Side-chain replacements in a nanobody against RfaH

The target was the transcription/translation regulatory protein RfaH from Corallincola, or possibly one domain of it. Its site was a largely hydrophobic patch of strands and loops, with a helix at one edge.

Target sequence: MENWFLLKVKARQEQRAVDNLELQLVEAYFPKITVTKISRGKRTVVSEALFPGYIFARFNPQLIALTTIQSTRGVSAVVRFGNHLSSVPDLLIDEIKQRCGEMVAQIDASAPQSGDKMVITDGSLKGLDALYQLEDGEQRAFVLIDLLGKQQRVSVENIHLQKQ

Starting nanobody (VHH): QVQLQESGGGSVQAGGSLTLSCAASGYTYSDYAMGWFRQAPGKENEGVAAIVMAIGFTTYADSVKGRFTISRDNAKDTVYLRMNSLKPEDTAIYYCASVDLDDYTFGEYDYWGQGTQVTVSS

All structures and binding effects here came from computation, not measurement. Residues are numbered sequentially along each chain, without antibody numbering. Each design was built on and compared with the reference, meaning the best design so far, initially the starting nanobody.

For Y104F, in CDR3, predicted affinity was flat. The binder's Tyr104 had only grazed target Ser76, whereas phenylalanine, lacking the hydroxyl, packed against Ala77, Val79 and Arg80. The added packing brought no clear benefit, and the replacement was not kept.

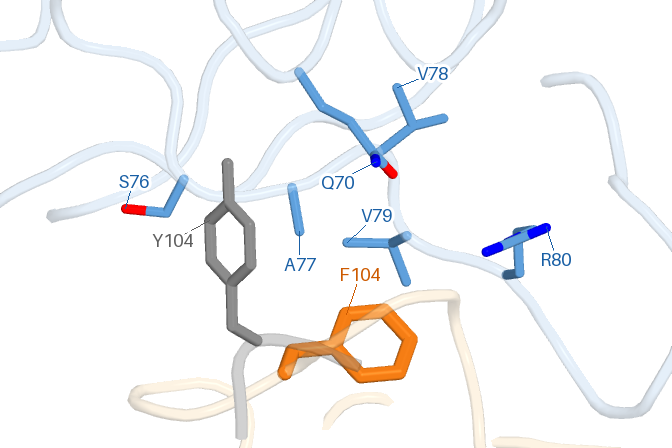
Y104F near target Ser76, Ala77, Val79 and Arg80, with the old side chain gray, the new one orange and target residues blue. Each close-up shows one of several predicted models, with close polar atoms joined by dashes; a bond that most other predictions lack is treated as absent in the text.

Relative to the reference, T59S in CDR2 left the predicted association about the same. Threonine had rested against target Phe81 and Ser86. Serine kept the Phe81 contact and hydrogen-bonded to Ser86, so the methyl group seemed dispensable. The reference stood.

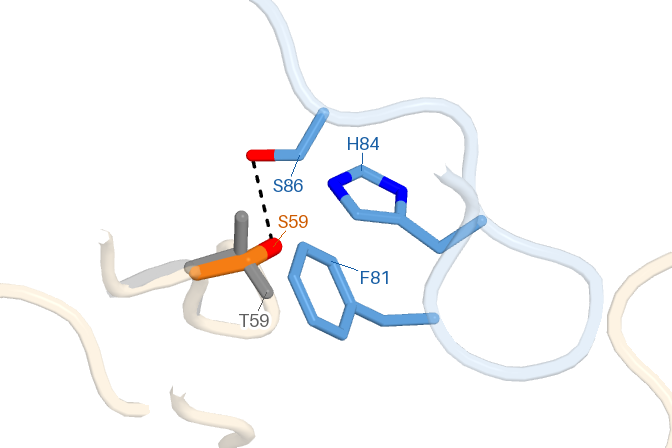
T59S with target Phe81, His84 and Ser86, the old binder laid onto the new pose.

The call for F106L, in CDR3, was little change in modelled binding. Phenylalanine had packed on target Ala77, while the smaller leucine only brushed Ala77, Val78 and Arg80. The ring apparently contributed little in this setting, and the reference was unchanged.

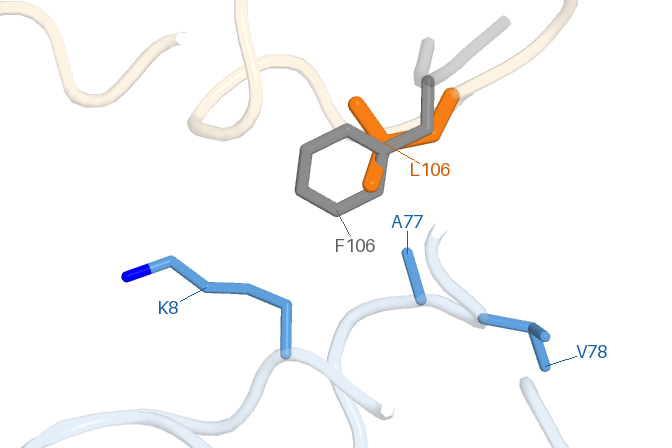
F106L with target Lys8, Ala77 and Val78.

With F57L in CDR2 and L101D in CDR3, predicted binding fell. The binder's Phe57 had lain against target Leu6 and Val88, and its Leu101 against target Tyr54. The new complex could not be placed reliably. Putting a carboxylate where a hydrophobic side chain had met an aromatic ring may have been costly, but the two replacements were not separated. Both were dropped.

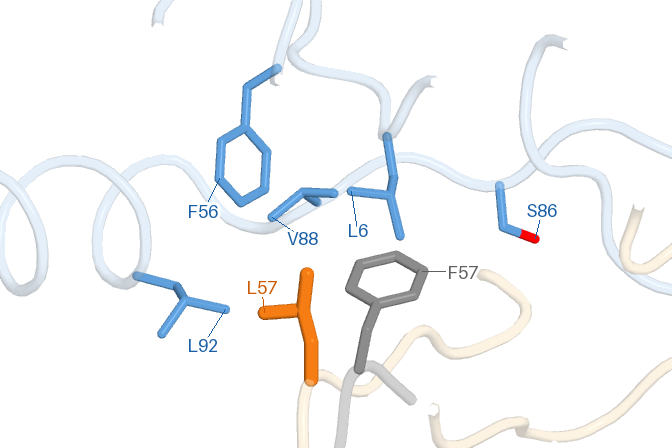
F57L with target Leu6, Phe56, Ser86, Val88 and Leu92.

For D31E, in CDR1, computed affinity held steady. Aspartate had formed a salt bridge with target Lys8 and a hydrogen bond to target Tyr54. The longer glutamate kept the hydrogen bond but merely packed against Lys8, and the binder's Phe57 picked up target Phe56. These changes may have offset one another. Asp31 stayed.

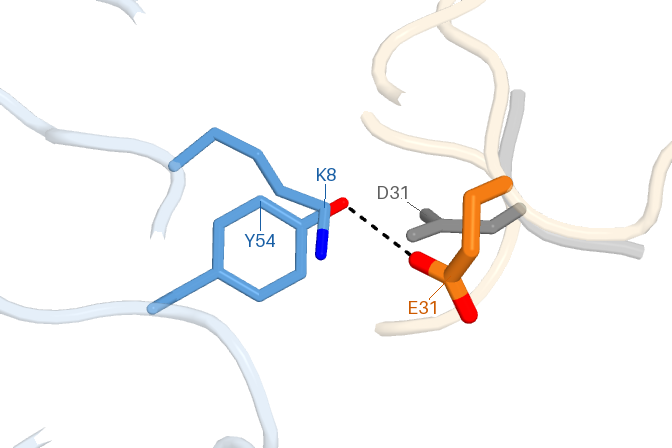
D31E with target Lys8 and Tyr54.

Relative to the reference, V52W in CDR2 together with D102R in CDR3 greatly weakened the predicted association. The binder's Val52 had packed on target Tyr54, and its Asp102 had paired with target Lys8. No dependable pose emerged for the variant. Tryptophan could have crowded a space suited to valine, and arginine could have repelled the lysine, but neither effect was isolated. The pair was discarded.

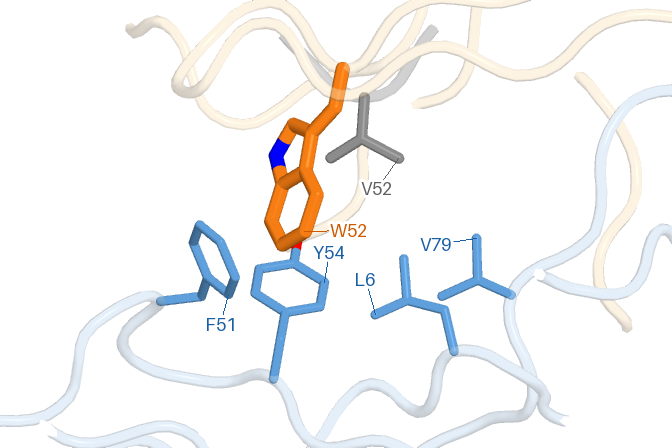
V52W with target Leu6, Phe51, Tyr54 and Val79.

The call for I55L, in CDR2, was lower predicted binding. Leucine touched the same target residues as isoleucine, Leu6, Phe51 and Tyr54, but the pose shifted, and the binder's Val52 traded Tyr54 for Phe81. Since the two side chains are isomers, the loss suggested that shape mattered here as well as hydrophobicity. Ile55 was retained.

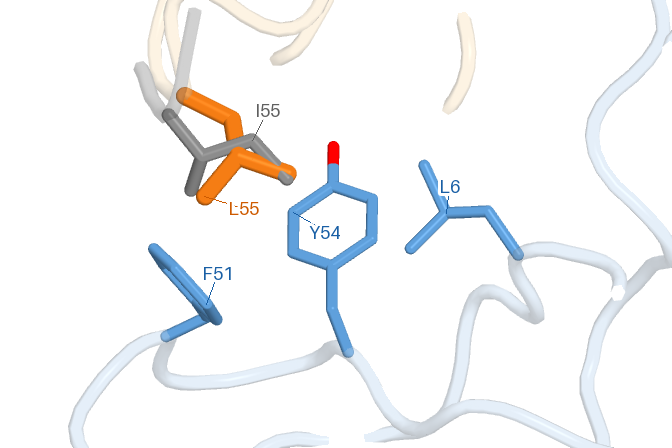
I55L with target Leu6, Phe51 and Tyr54.

With T59Q in place, modelled binding stayed level. Glutamine packed on target Phe81 and Ser86 as threonine had, although the pose moved. The position seemed to accept both shorter and longer polar side chains without favoring either. The reference stood.

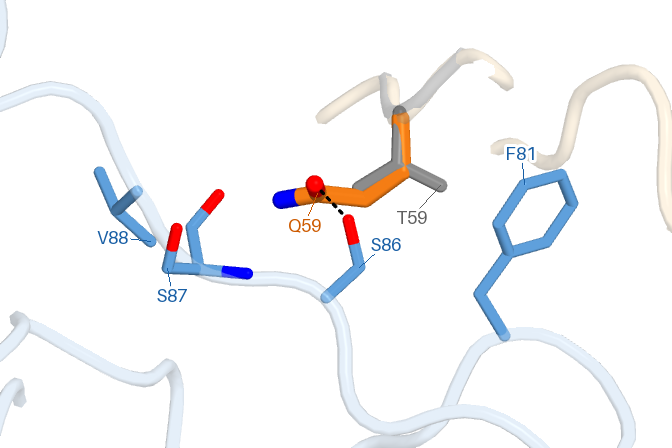
T59Q with target Phe81, Ser86, Ser87 and Val88, the old binder laid onto the new pose.

For F57I, predicted affinity was essentially unchanged. In a shifted pose, isoleucine kept the contact with target Leu6 and exchanged Val88 for Leu92 on the helix. This hydrophobic surface apparently did not require an aromatic partner. The replacement was not adopted.

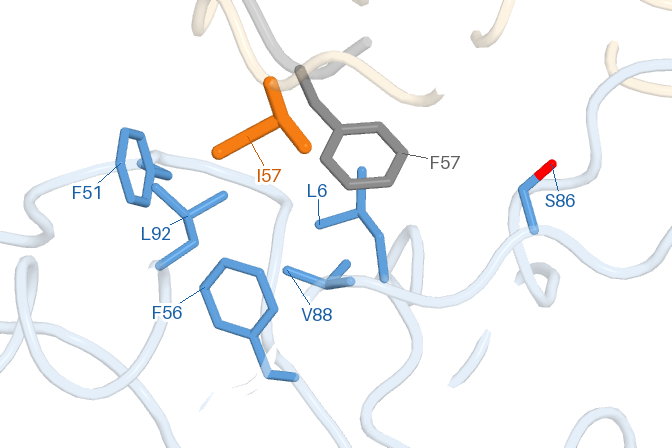
F57I with target Leu6, Phe51, Phe56, Ser86, Val88 and Leu92.

Relative to the reference, L101W did not appreciably alter the computed association. Leucine had packed only on target Tyr54. Tryptophan hydrogen-bonded to that residue and spread across Lys8, Ala77 and Val79. However, the binder's Ile55 lost target Leu6, and its Asp102 lost the salt bridge to Lys8. The large ring seemed to gain contacts at the expense of others, and Leu101 stayed.

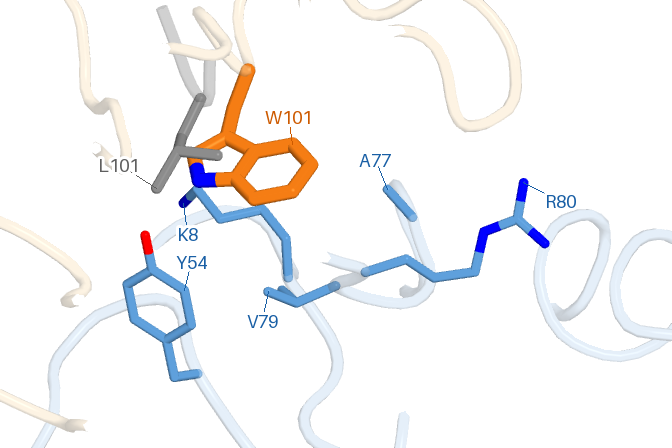
L101W with target Lys8, Tyr54, Ala77, Val79 and Arg80.

The call for I55N was a drop in predicted binding. Isoleucine had sat against target Leu6, Phe51 and Tyr54, and with asparagine the binder's position became uncertain. A polar amide was probably a poor match for this hydrophobic cluster. The replacement was rejected.

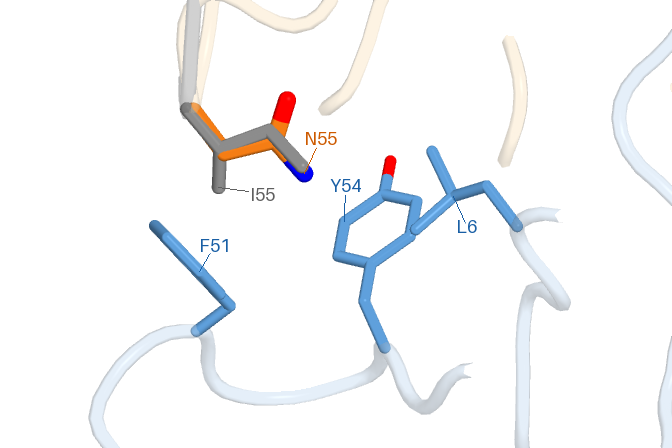
I55N with target Leu6, Phe51 and Tyr54, the variant laid onto the earlier design's pose.

With F57M in place, expected binding remained about level. The flexible methionine packed on target Phe56 and Leu92 instead of Leu6 and Val88. One set of hydrophobic contacts appeared to substitute for another, and the reference was unchanged.

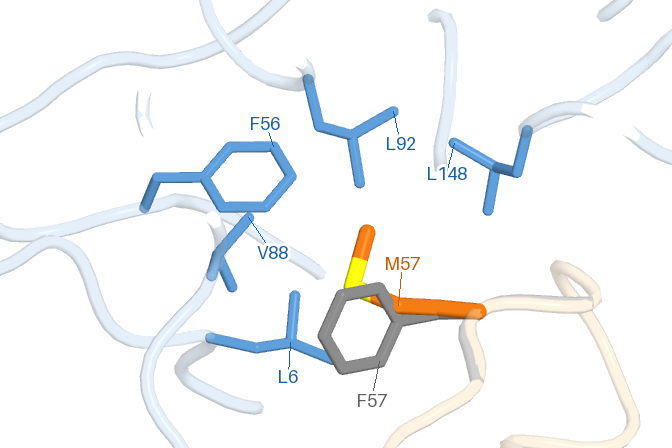
F57M with target Leu6, Phe56, Val88, Leu92 and Leu148, the old binder laid onto the new pose.

For L101H, predicted affinity went down. Leucine's packing on target Tyr54 gave way to a complex too uncertain for contacts to be read. Since tryptophan had been tolerated, histidine's polarity was a likelier cause than its ring, which would also fit the earlier design containing aspartate here. Leu101 was retained.

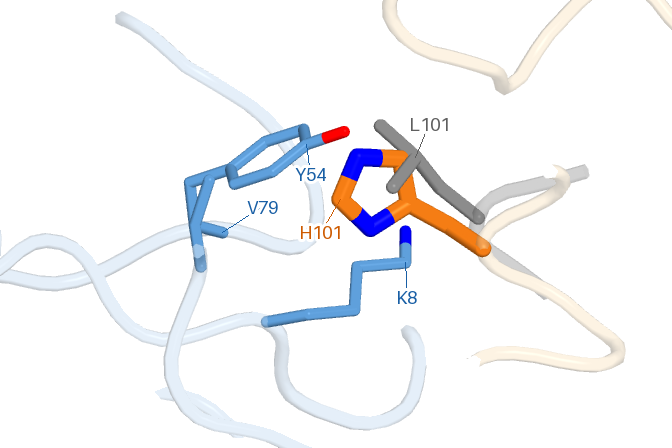
L101H with target Lys8, Tyr54 and Val79.

Relative to the reference, A54R and F57V, both in CDR2, strengthened the predicted association. The binder's Ala54 had made no consistent contact, whereas arginine reached the backbone of target Pro52 with a hydrogen bond. Val57 kept phenylalanine's partners, target Leu6 and Val88, and added Phe51 and Phe56. The binder's Thr59 now packed on target Ser87, and its framework residue Tyr60 formed a backbone-to-backbone hydrogen bond with Ser87 and packed on Pro89. Meanwhile the binder's Val52 lost target Tyr54, and its Ile55 lost Leu6.

The smaller valine may have let CDR2 settle closer while arginine secured another point of the loop, but neither replacement was tested alone. Both were carried forward in the new reference.

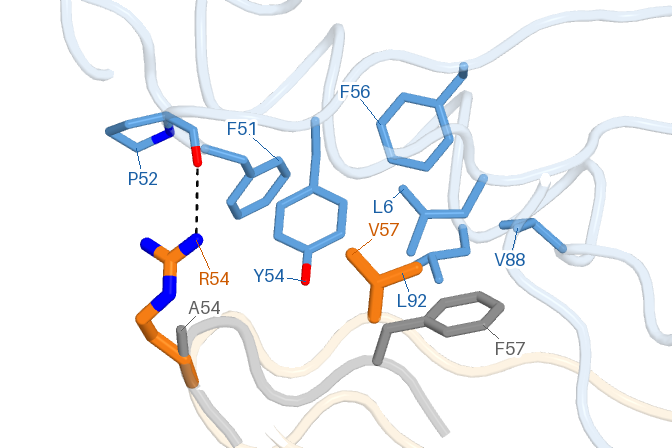
A54R and F57V with target Leu6, Phe51, Pro52, Tyr54, Phe56, Val88 and Leu92.

The call for G35F, in CDR1, was a large fall in predicted binding. Glycine had lain just within reach of target Phe81, and the variant gave no trustworthy pose. The absence of a side chain may have left room for the target's ring, or a phenylalanine may have disturbed the nanobody's own packing. Gly35 stayed.

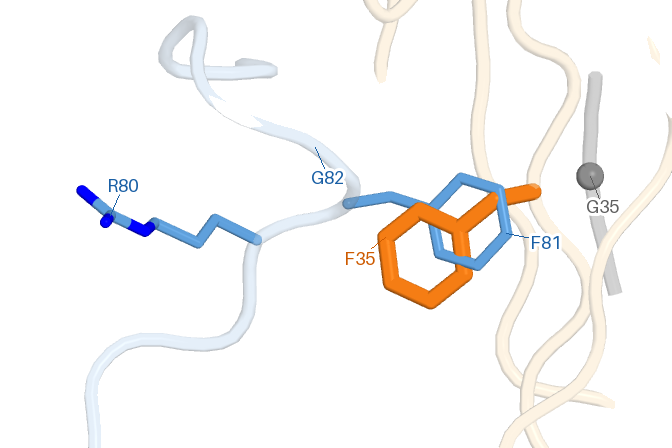
G35F with target Arg80, Phe81 and Gly82, the variant laid onto the earlier design's pose.

With I55L and F106L together, modelled binding fell sharply. Leu55 still packed on target Phe51 and Tyr54, while position 106 went from grazing target Arg80 to having no stable contact. The binder's Val57 lost target Phe51, and both the Thr59 packing and the Tyr60 backbone bond to target Ser87 disappeared. In the starting nanobody I55L alone had been unfavorable and F106L neutral, which cast suspicion on position 55, though their shares here were unresolved. Neither was kept.

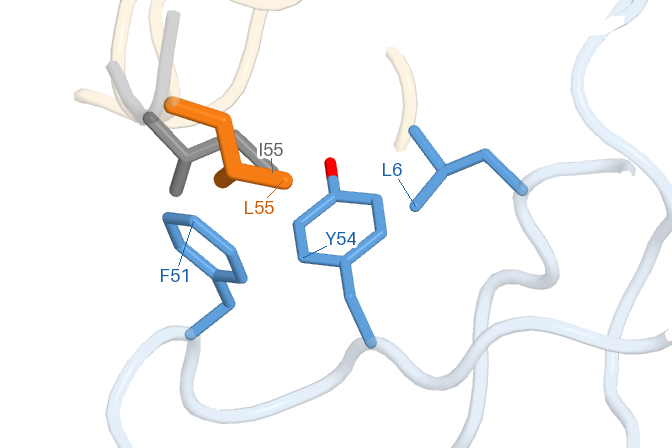
I55L with target Leu6, Phe51 and Tyr54.

For T58A, in CDR2, predicted affinity went up. Threonine had lightly touched target Ser87, Val88, Pro89 and Leu92, and alanine still brushed the first three. The gains lay elsewhere: the binder's Val52 recovered target Tyr54, its Thr59 hydrogen-bonded to Ser86, and its Leu101 packed on Lys8, although its Val57 lost Val88. Trimming a marginal side chain may have allowed the neighbors to seat better. This design became the reference.

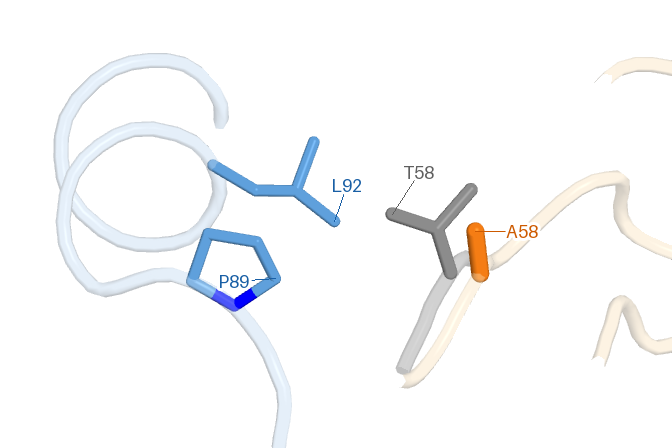
T58A with target Pro89 and Leu92.

Relative to that reference, Y104F strengthened the computed association. Tyrosine had by now come to pack on target Ala77 and Val79 and to hydrogen-bond to the backbone of Arg80. Phenylalanine gave up that bond and packed on Val79 and Arg80. The contacts did not readily explain the gain. The same replacement had been neutral in the starting nanobody, where the tyrosine sat differently, so its value appeared to depend on the rest of the interface. It was kept.

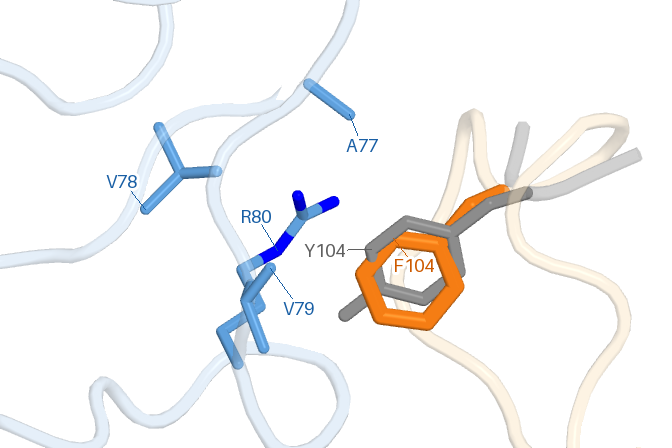
Y104F with target Ala77, Val78, Val79 and Arg80.

The best design overall carried A54R, F57V, T58A and Y104F. It was predicted to bind far better than the starting nanobody, with a confidently modelled interface.

Final sequence: QVQLQESGGGSVQAGGSLTLSCAASGYTYSDYAMGWFRQAPGKENEGVAAIVMRIGVATYADSVKGRFTISRDNAKDTVYLRMNSLKPEDTAIYYCASVDLDDFTFGEYDYWGQGTQVTVSS

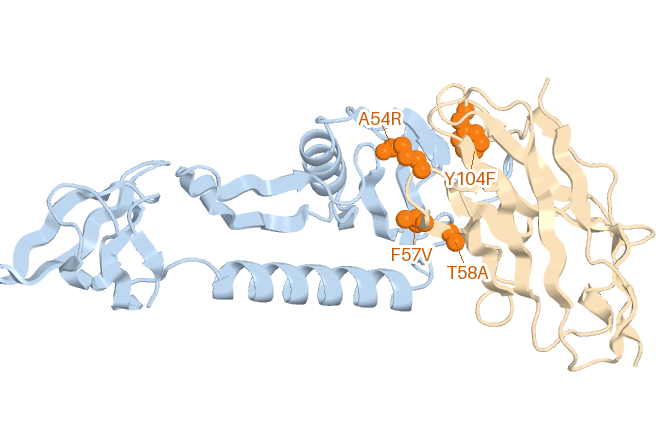
The whole final complex, with the target pale blue, the binder pale orange and side chains that differ from the start as orange spheres.

For this target, the predictions favored compact hydrophobic CDR2 side chains against its Leu6, Phe51, Tyr54 and Phe56: valine at binder position 52, isoleucine specifically at 55, and valine at 57, where several hydrophobic residues were tolerated. Valine's advantage was seen only alongside the binder's Arg54, which bonded to the target's Pro52 backbone. A small residue at 58 and a polar one at 59 suited the adjoining target loop, where the binder's Thr59 hydrogen-bonded to Ser86 and its Tyr60 and Lys65 to Ser87.

The favored binder also offered acidic residues at 31 and 102 to target Lys8, kept a hydrophobic residue at 101, and laid Phe104 on target Val79 and Arg80 once CDR2 had been adjusted. Its Phe37, Ala50 and Tyr109 packed around target Phe81, while the backbones of its Phe106 and Gly107 bonded to target Arg80 and Gly82. The predictions argued against leucine or asparagine at binder position 55, polar residues at 101, bulk at 35, and the combination of a large ring at 52 with a positive charge at 102.